# Side-chain swaps in a minibinder against a Haladaptatus DUF7344 protein

A phenylalanine flanked by acidic side chains marked the helical site examined here. The target was a DUF7344 domain-containing protein from Haladaptatus, possibly a single domain of it, and the binder was a 63-residue minibinder. All structures and effects were predicted, and none rested on binding measurements.

Target sequence: MSDDVLLGSGFGIKGEKYDDEAVENRLDTVFEMLADHQRRYVLRYLRETDDGIGSFDDLVKYIVAHDPESGNTERVVIRLYHTTLPKLEAAQFLTYDSGSGTVRYRSNPVVEELLDCVAYVE

Starting binder sequence: SARRRRARAFYETLARAQRRVNRRRRRAAGLDPDGNEPADDPEDREFDEFSARLLSVLARRIA

Predicted complex (target, then binder):
């Protein structure tokens, strides 16, 4: 873990002294997003791609293959399309173009550190 | 060292945030925010389990 993560570079936040509530809210959002199984698998997969880019279909395959609690492919598709990707996009962890099926990860040093912590336990 | 103290302060900040979120969700579910009662809703149970695992890792990083 680096000093860059500690000094707010990972949130893209400037002037932390100006709006402590906004910083706390963003951090709380990060923890809330990471609490869901499928959201963690999506972020984990995208971190492993060379350019942070993946496809909806590849995400479905990855989740079905690696999440023992995922259920069948149809259930994964429905949740990923209607809930998981929209929530991650709204929280600015990724962008999703439903027309092309392309998902692009938005790197965040705090998320990276937390995913490392969770992986250590798992 | 200064590096170690900054890292510890960072992990303490993360642990406080995780506890804050966990307490908020438990209150919203009608549970004692500081208690150990399992949530009725599966999503809330998953959050509690995740929170416990993450706090354990963070505590090790703080120690």

Two binder helices lay across that phenylalanine, target F31, and the nearby nonpolar surface, which was bordered by target D28, E32, R40 and E113. Each mutant was built from and compared with the best design so far, called the parent.

## R6F and Y11E

The first mutant carried R6F and Y11E, and its predicted binding worsened sharply, with no reliable placement on the target. In the parent's first helix, R6 had only grazed target D3, while Y11 had leaned against target E113 and hydrogen-bonded to it. A glutamate there might repel E113, although neither swap was tested alone.

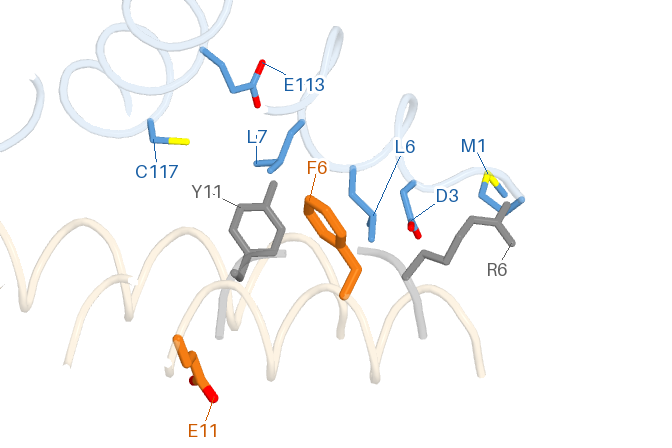
R6F and Y11E near target D3, L6, L7 and E113, with old side chains gray, new ones orange and target residues blue. In every panel, a dashed line is a polar contact in that particular model; the text goes by what most predictions agree on, which may be fewer bonds.

## L14E, F50R and R61N

With L14E, F50R and R61N, computed affinity fell far below the parent's, and no dependable complex emerged. Binder L14 had touched target L27, F31 and L114, binder F50 had nestled among target L34, A35, R40 and V118, and binder R61 had formed a salt bridge with target E113. Charges on nonpolar surfaces and removal of the bridging charge were all plausible liabilities.

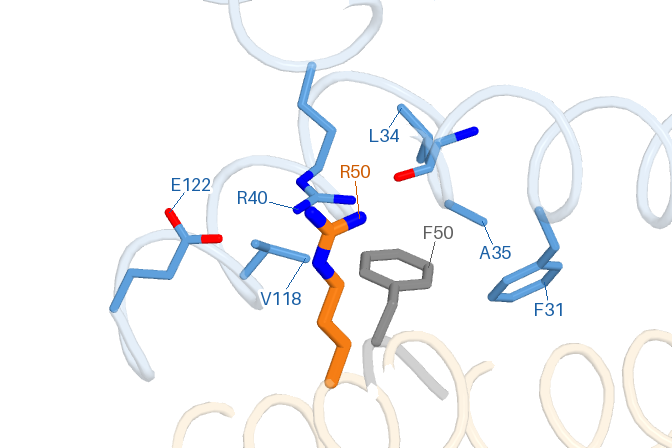
F50R, overlaid on the earlier design's pose, with target F31, L34, A35, R40 and V118.

## E46Q

E46Q rated as neutral for predicted binding and was not retained. In the second helix, E46 had hydrogen-bonded to target H37, including its backbone, while lying near the like charge of target D36. Glutamine simply rested against H37, and binder F10 gained contact with target V110. Relief from repulsion may have offset the lost hydrogen bonds.

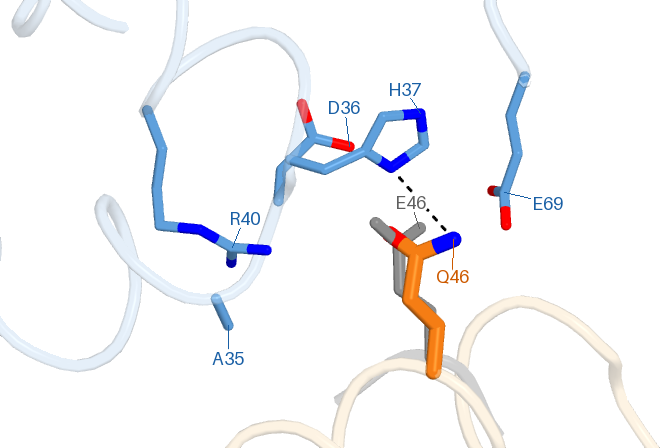
E46Q beside target A35, D36, H37 and R40.

## Y11W, F50L and L54F

When Y11W, F50L and L54F were introduced, modelled binding dropped steeply, leaving the binder's position uncertain. All three kept hydrophobic character but altered shape. Position 11 lost its hydroxyl, position 50 lost its ring, and position 54, which had contacted target F31 and L114, grew bulkier. A poorer fit was plausible, but no single swap could be blamed.

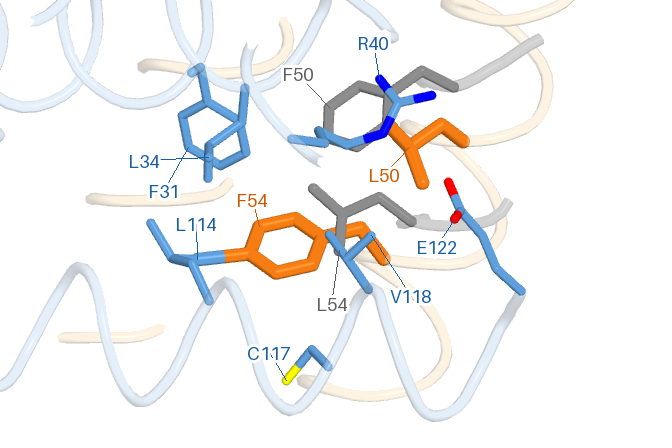
F50L and L54F among target F31, L34, R40, L114 and V118.

## F50I, R60Y and R61Y

The next mutant combined F50I, R60Y and R61Y, and predicted binding became much weaker, with no credible docking. Binder R60 had merely brushed target Y120. The other swaps probably mattered more, since they removed the ring beside target L34 and V118 and the charge paired with target E113.

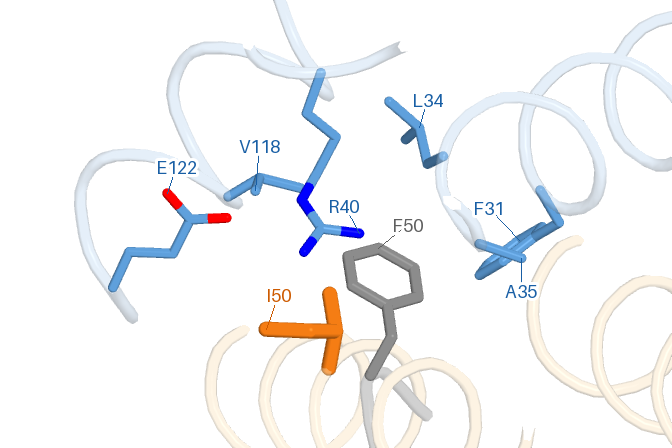
F50I with target F31, L34, A35, R40 and V118.

## R20Y and L58M

Relative to the parent, R20Y with L58M greatly lowered the expected affinity, and the arrangement of the complex was unresolved. Binder R20 had lain along target E24 and formed a salt bridge with target D28, whereas binder L58 had scarcely reached target C117. Tyrosine could not supply that charge, making R20Y the likelier, though unproven, cause.

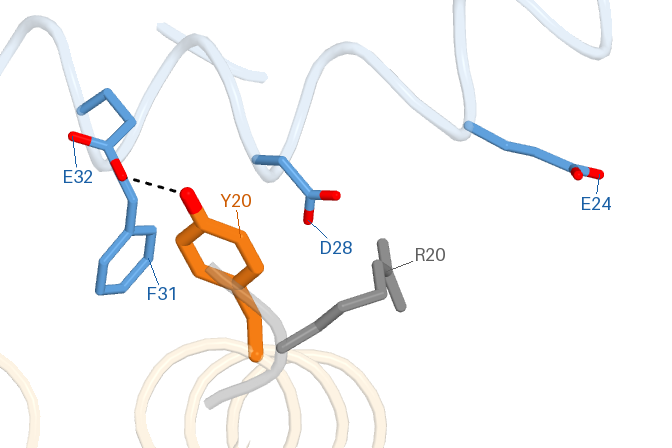
R20Y near target E24, D28, F31 and E32.

## R24H, F50W and R61I

R24H, F50W and R61I together counted as a heavy loss in predicted binding and yielded no trustworthy model. The parent's R24 had formed salt bridges with target D28 and E32, and its R61 with target E113. Tryptophan kept position 50 aromatic but may have been too large, a possibility confounded by the loss of both arginines.

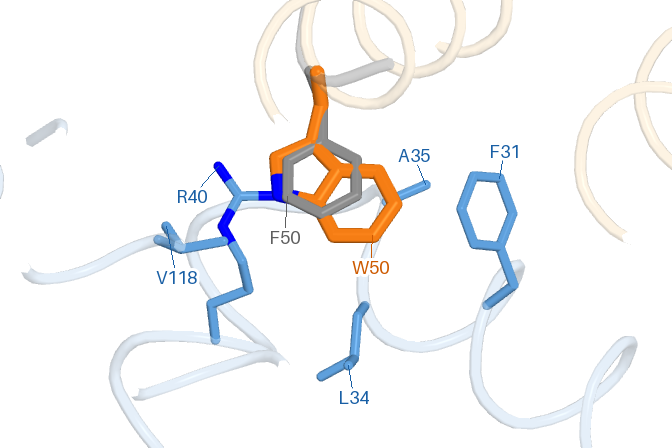
F50W with target F31, L34, A35, R40 and V118.

## F50M

When F50M was made alone, computed binding went down drastically, and the binder could not be placed with confidence. Methionine is hydrophobic but flexible and lacks a flat face. The hollow formed by target L34, A35, R40 and V118 therefore seemed to need more than a nonpolar side chain.

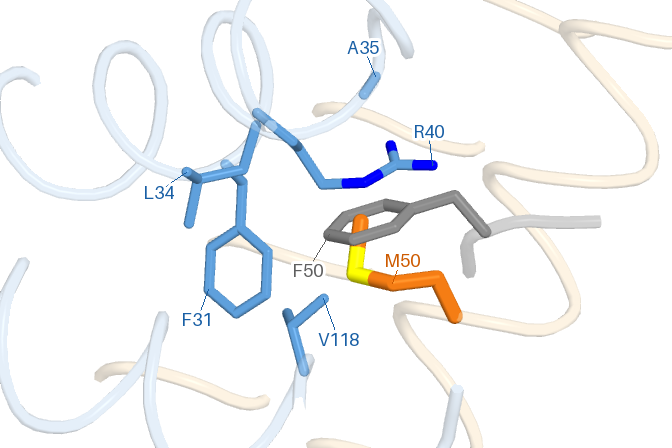
F50M among target F31, L34, A35, R40 and V118.

## R6Q

For R6Q, predicted binding held at about the parent's level, and the swap was not adopted. Arginine's faint contact with target D3 gave way to glutamine resting on target L6. The positive charge at this peripheral position appeared dispensable.

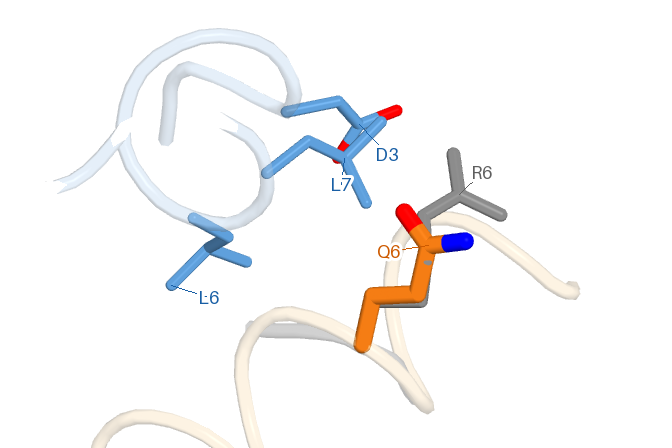
R6Q near target D3, L6 and L7.

## A7N, F50M and V57M

With A7N, F50M and V57M, modelled affinity was far lower than the parent's, and no convincing complex formed. Binder A7 had lacked a persistent target contact, while binder V57 had touched target C117 and V121. F50M had caused a similar collapse alone, so little could be learned about the other swaps.

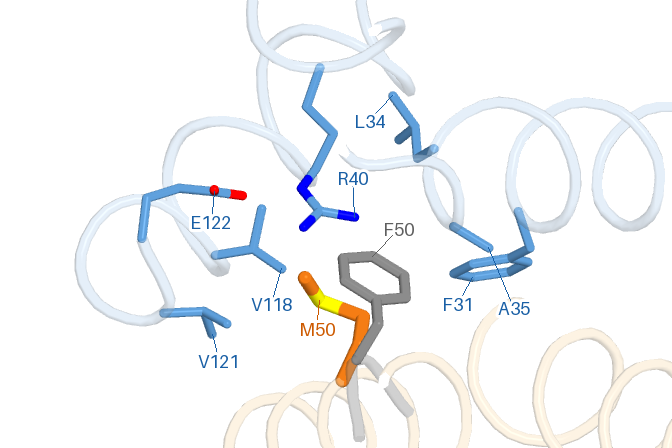
F50M with target L34, A35, R40, V118 and V121.

## F50I

F50I by itself rated as a severe loss for predicted binding, again without a dependable placement. Isoleucine branches close to the backbone and probably could not span target L34, A35, R40 and V118 as the ring had. This swap could also have accounted for the result with R60Y and R61Y.

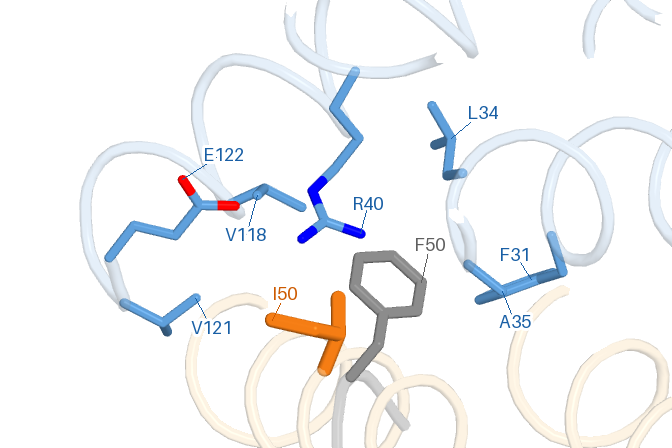
F50I among target F31, L34, A35, R40 and V118.

## A7L and Q18N

When A7L and Q18N were introduced, predicted binding went up, and this mutant became the parent. Position 7 still made no lasting target contact, and the shorter amide at 18 still touched target F31. Elsewhere, binder F47 and F50 gained contact with F31, and binder R25 formed a salt bridge with target E32. Binder Y11 let go of target E113, and binder L14 of F31. The interface may have settled differently around F31, but neither swap could be credited separately.

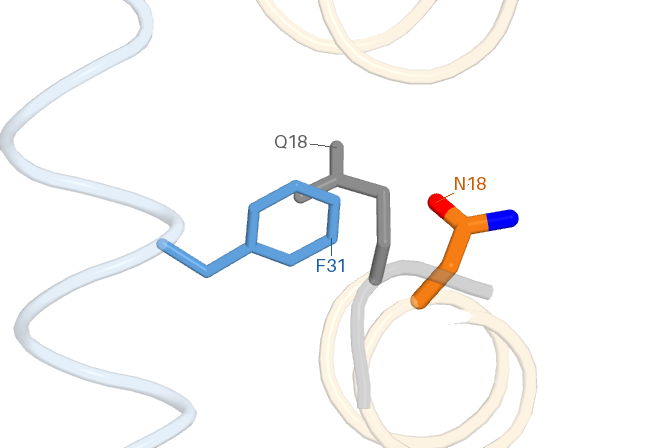
Q18N beside target F31.

## R53V

The mutant R53V improved computed binding further and was carried forward. Valine kept the arginine's contact with target V121. Binder Y11 regained its hydrogen bond and contact with target E113, and binder L7 reached target D3, while the L14–L114, R25–E32 and F47–F31 contacts (binder residue first) disappeared. A compact nonpolar group plausibly suited V121 better. In the starting design, R53 had also sat near the like charge of target R40.

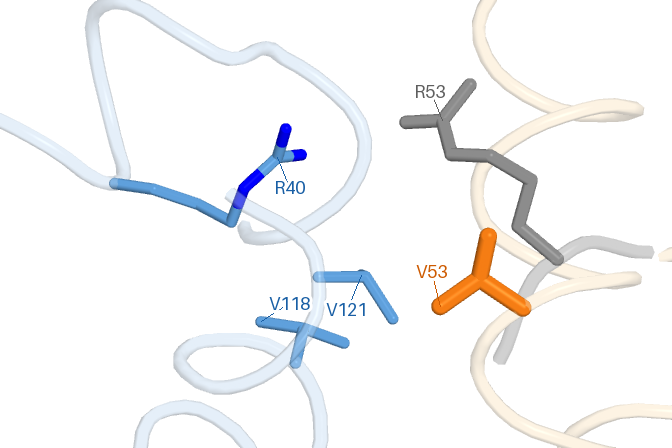
R53V with target R40, V118 and V121.

## F10D and R20E

Against this parent, F10D with R20E lowered predicted affinity greatly and left the binding mode undefined. Binder F10 had rested on target L6, L7 and F11, a nonpolar patch poorly suited to aspartate. R20E replaced the salt-bridge partner of target D28 with a like charge. Either swap might have been responsible.

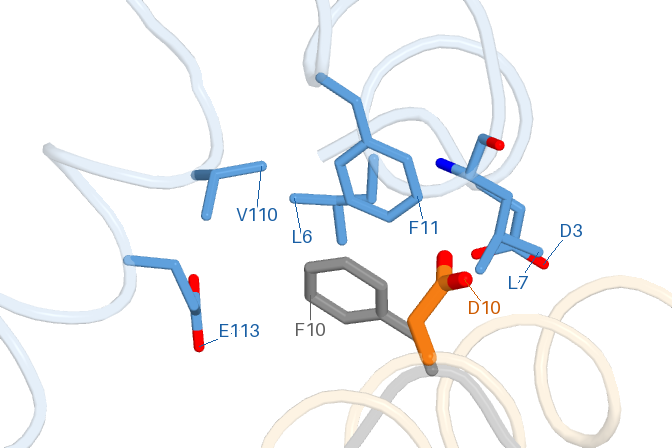
F10D, superimposed on the earlier design's pose, near target L6, L7, F11 and E113.

## V21A

V21A counted as a clear loss for modelled binding and was dropped. Valine had sat against target D28 and E32, whereas alanine only skimmed target D28 and F31. Binder L7 also lost touch with target D3. The missing methyl groups probably left a gap between the acidic side chains.

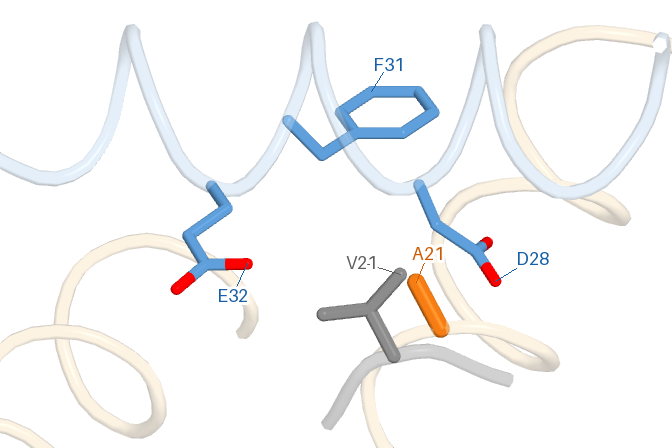
V21A beside target D28, F31 and E32.

## E37G

When E37G was made in the binder's loop, predicted binding went down sharply, so the parent stood. Neither residue contacted the target consistently. Binder Y11 lost target E113 and binder L14 lost target F31, while binder F47 and F50 gained F31 and binder R25 bridged to target E32. The same shifts had accompanied an improvement with A7L and Q18N, so contacts did not explain this result. Added loop flexibility was one possibility.

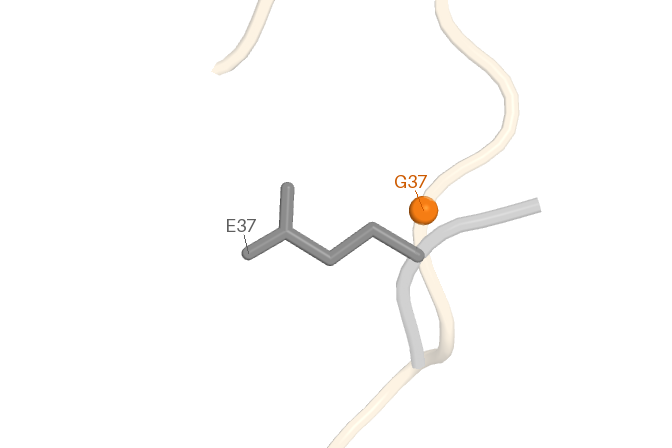
E37G, with the old binder overlaid on the new pose and no target residue near enough to draw.

## A17G, N22L and R24K

This mutant combined A17G, N22L and R24K; predicted binding improved greatly, and it became the parent. Glycine only grazed target L27 and F31, on which alanine had rested, and position 22 remained without steady target contact. Lysine just reached target D28, giving up the arginine's salt bridges with D28 and E32. Binder F47 gained target F31 and binder V53 gained target V118, while binder L14 lost F31. The second helix may have seated more closely, but the contacts did not readily explain so large a gain, and no swap was isolated.

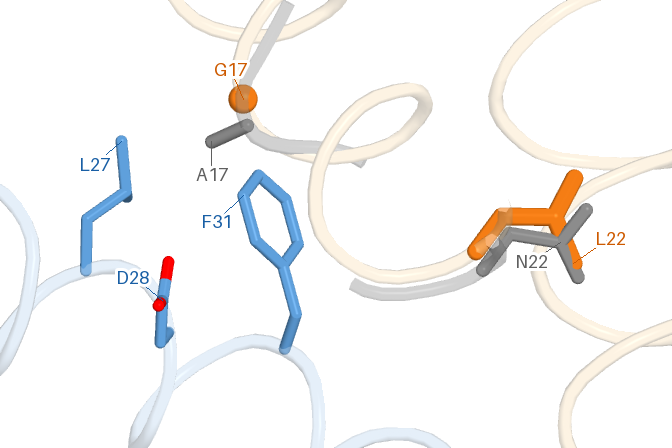
A17G and N22L near target L27, D28 and F31.

## The binder with A7L, A17G, Q18N, N22L, R24K and R53V

The best design carried these six swaps. It had a confidently modelled interface and far better predicted binding than the starting design.

Final binder sequence: SARRRRLRAFYETLARGNRRVLRKRRRAAGLDPDGNEPADDPEDREFDEFSAVLLSVLARRIA

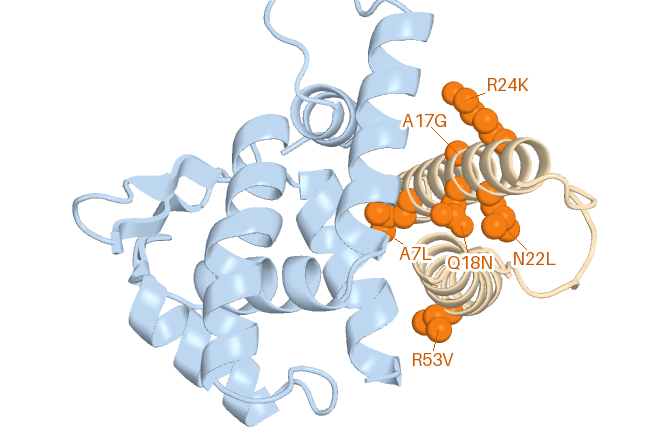
The final complex, with the target pale blue, the binder pale orange and side chains differing from the start as orange spheres.

For this target, the predictions favored a nonpolar core built around binder F50, set against target L34, A35, R40 and V118. Methionine and isoleucine could not replace that ring, and every mutant lacking it fared far worse. Binder N18, F47 and L54 surrounded target F31, while binder V53 and V57 covered target C117, V118 and V121. Valine was preferred over arginine at 53 and over alanine at 21.

At the rim, the best model kept binder R20 paired with target D28, binder Y11 and R61 with target E113, and binder F10 against target L7, although these positions were only changed alongside others. Glutamine was tolerated at binder positions 6 and 46, and the salt bridges at 24 were not essential in the final combination. The predictions argued against reshaping F50, shrinking V21 or placing glycine at loop position 37, and, less conclusively, against charges on the nonpolar patches or acidic side chains facing target D28 and E113.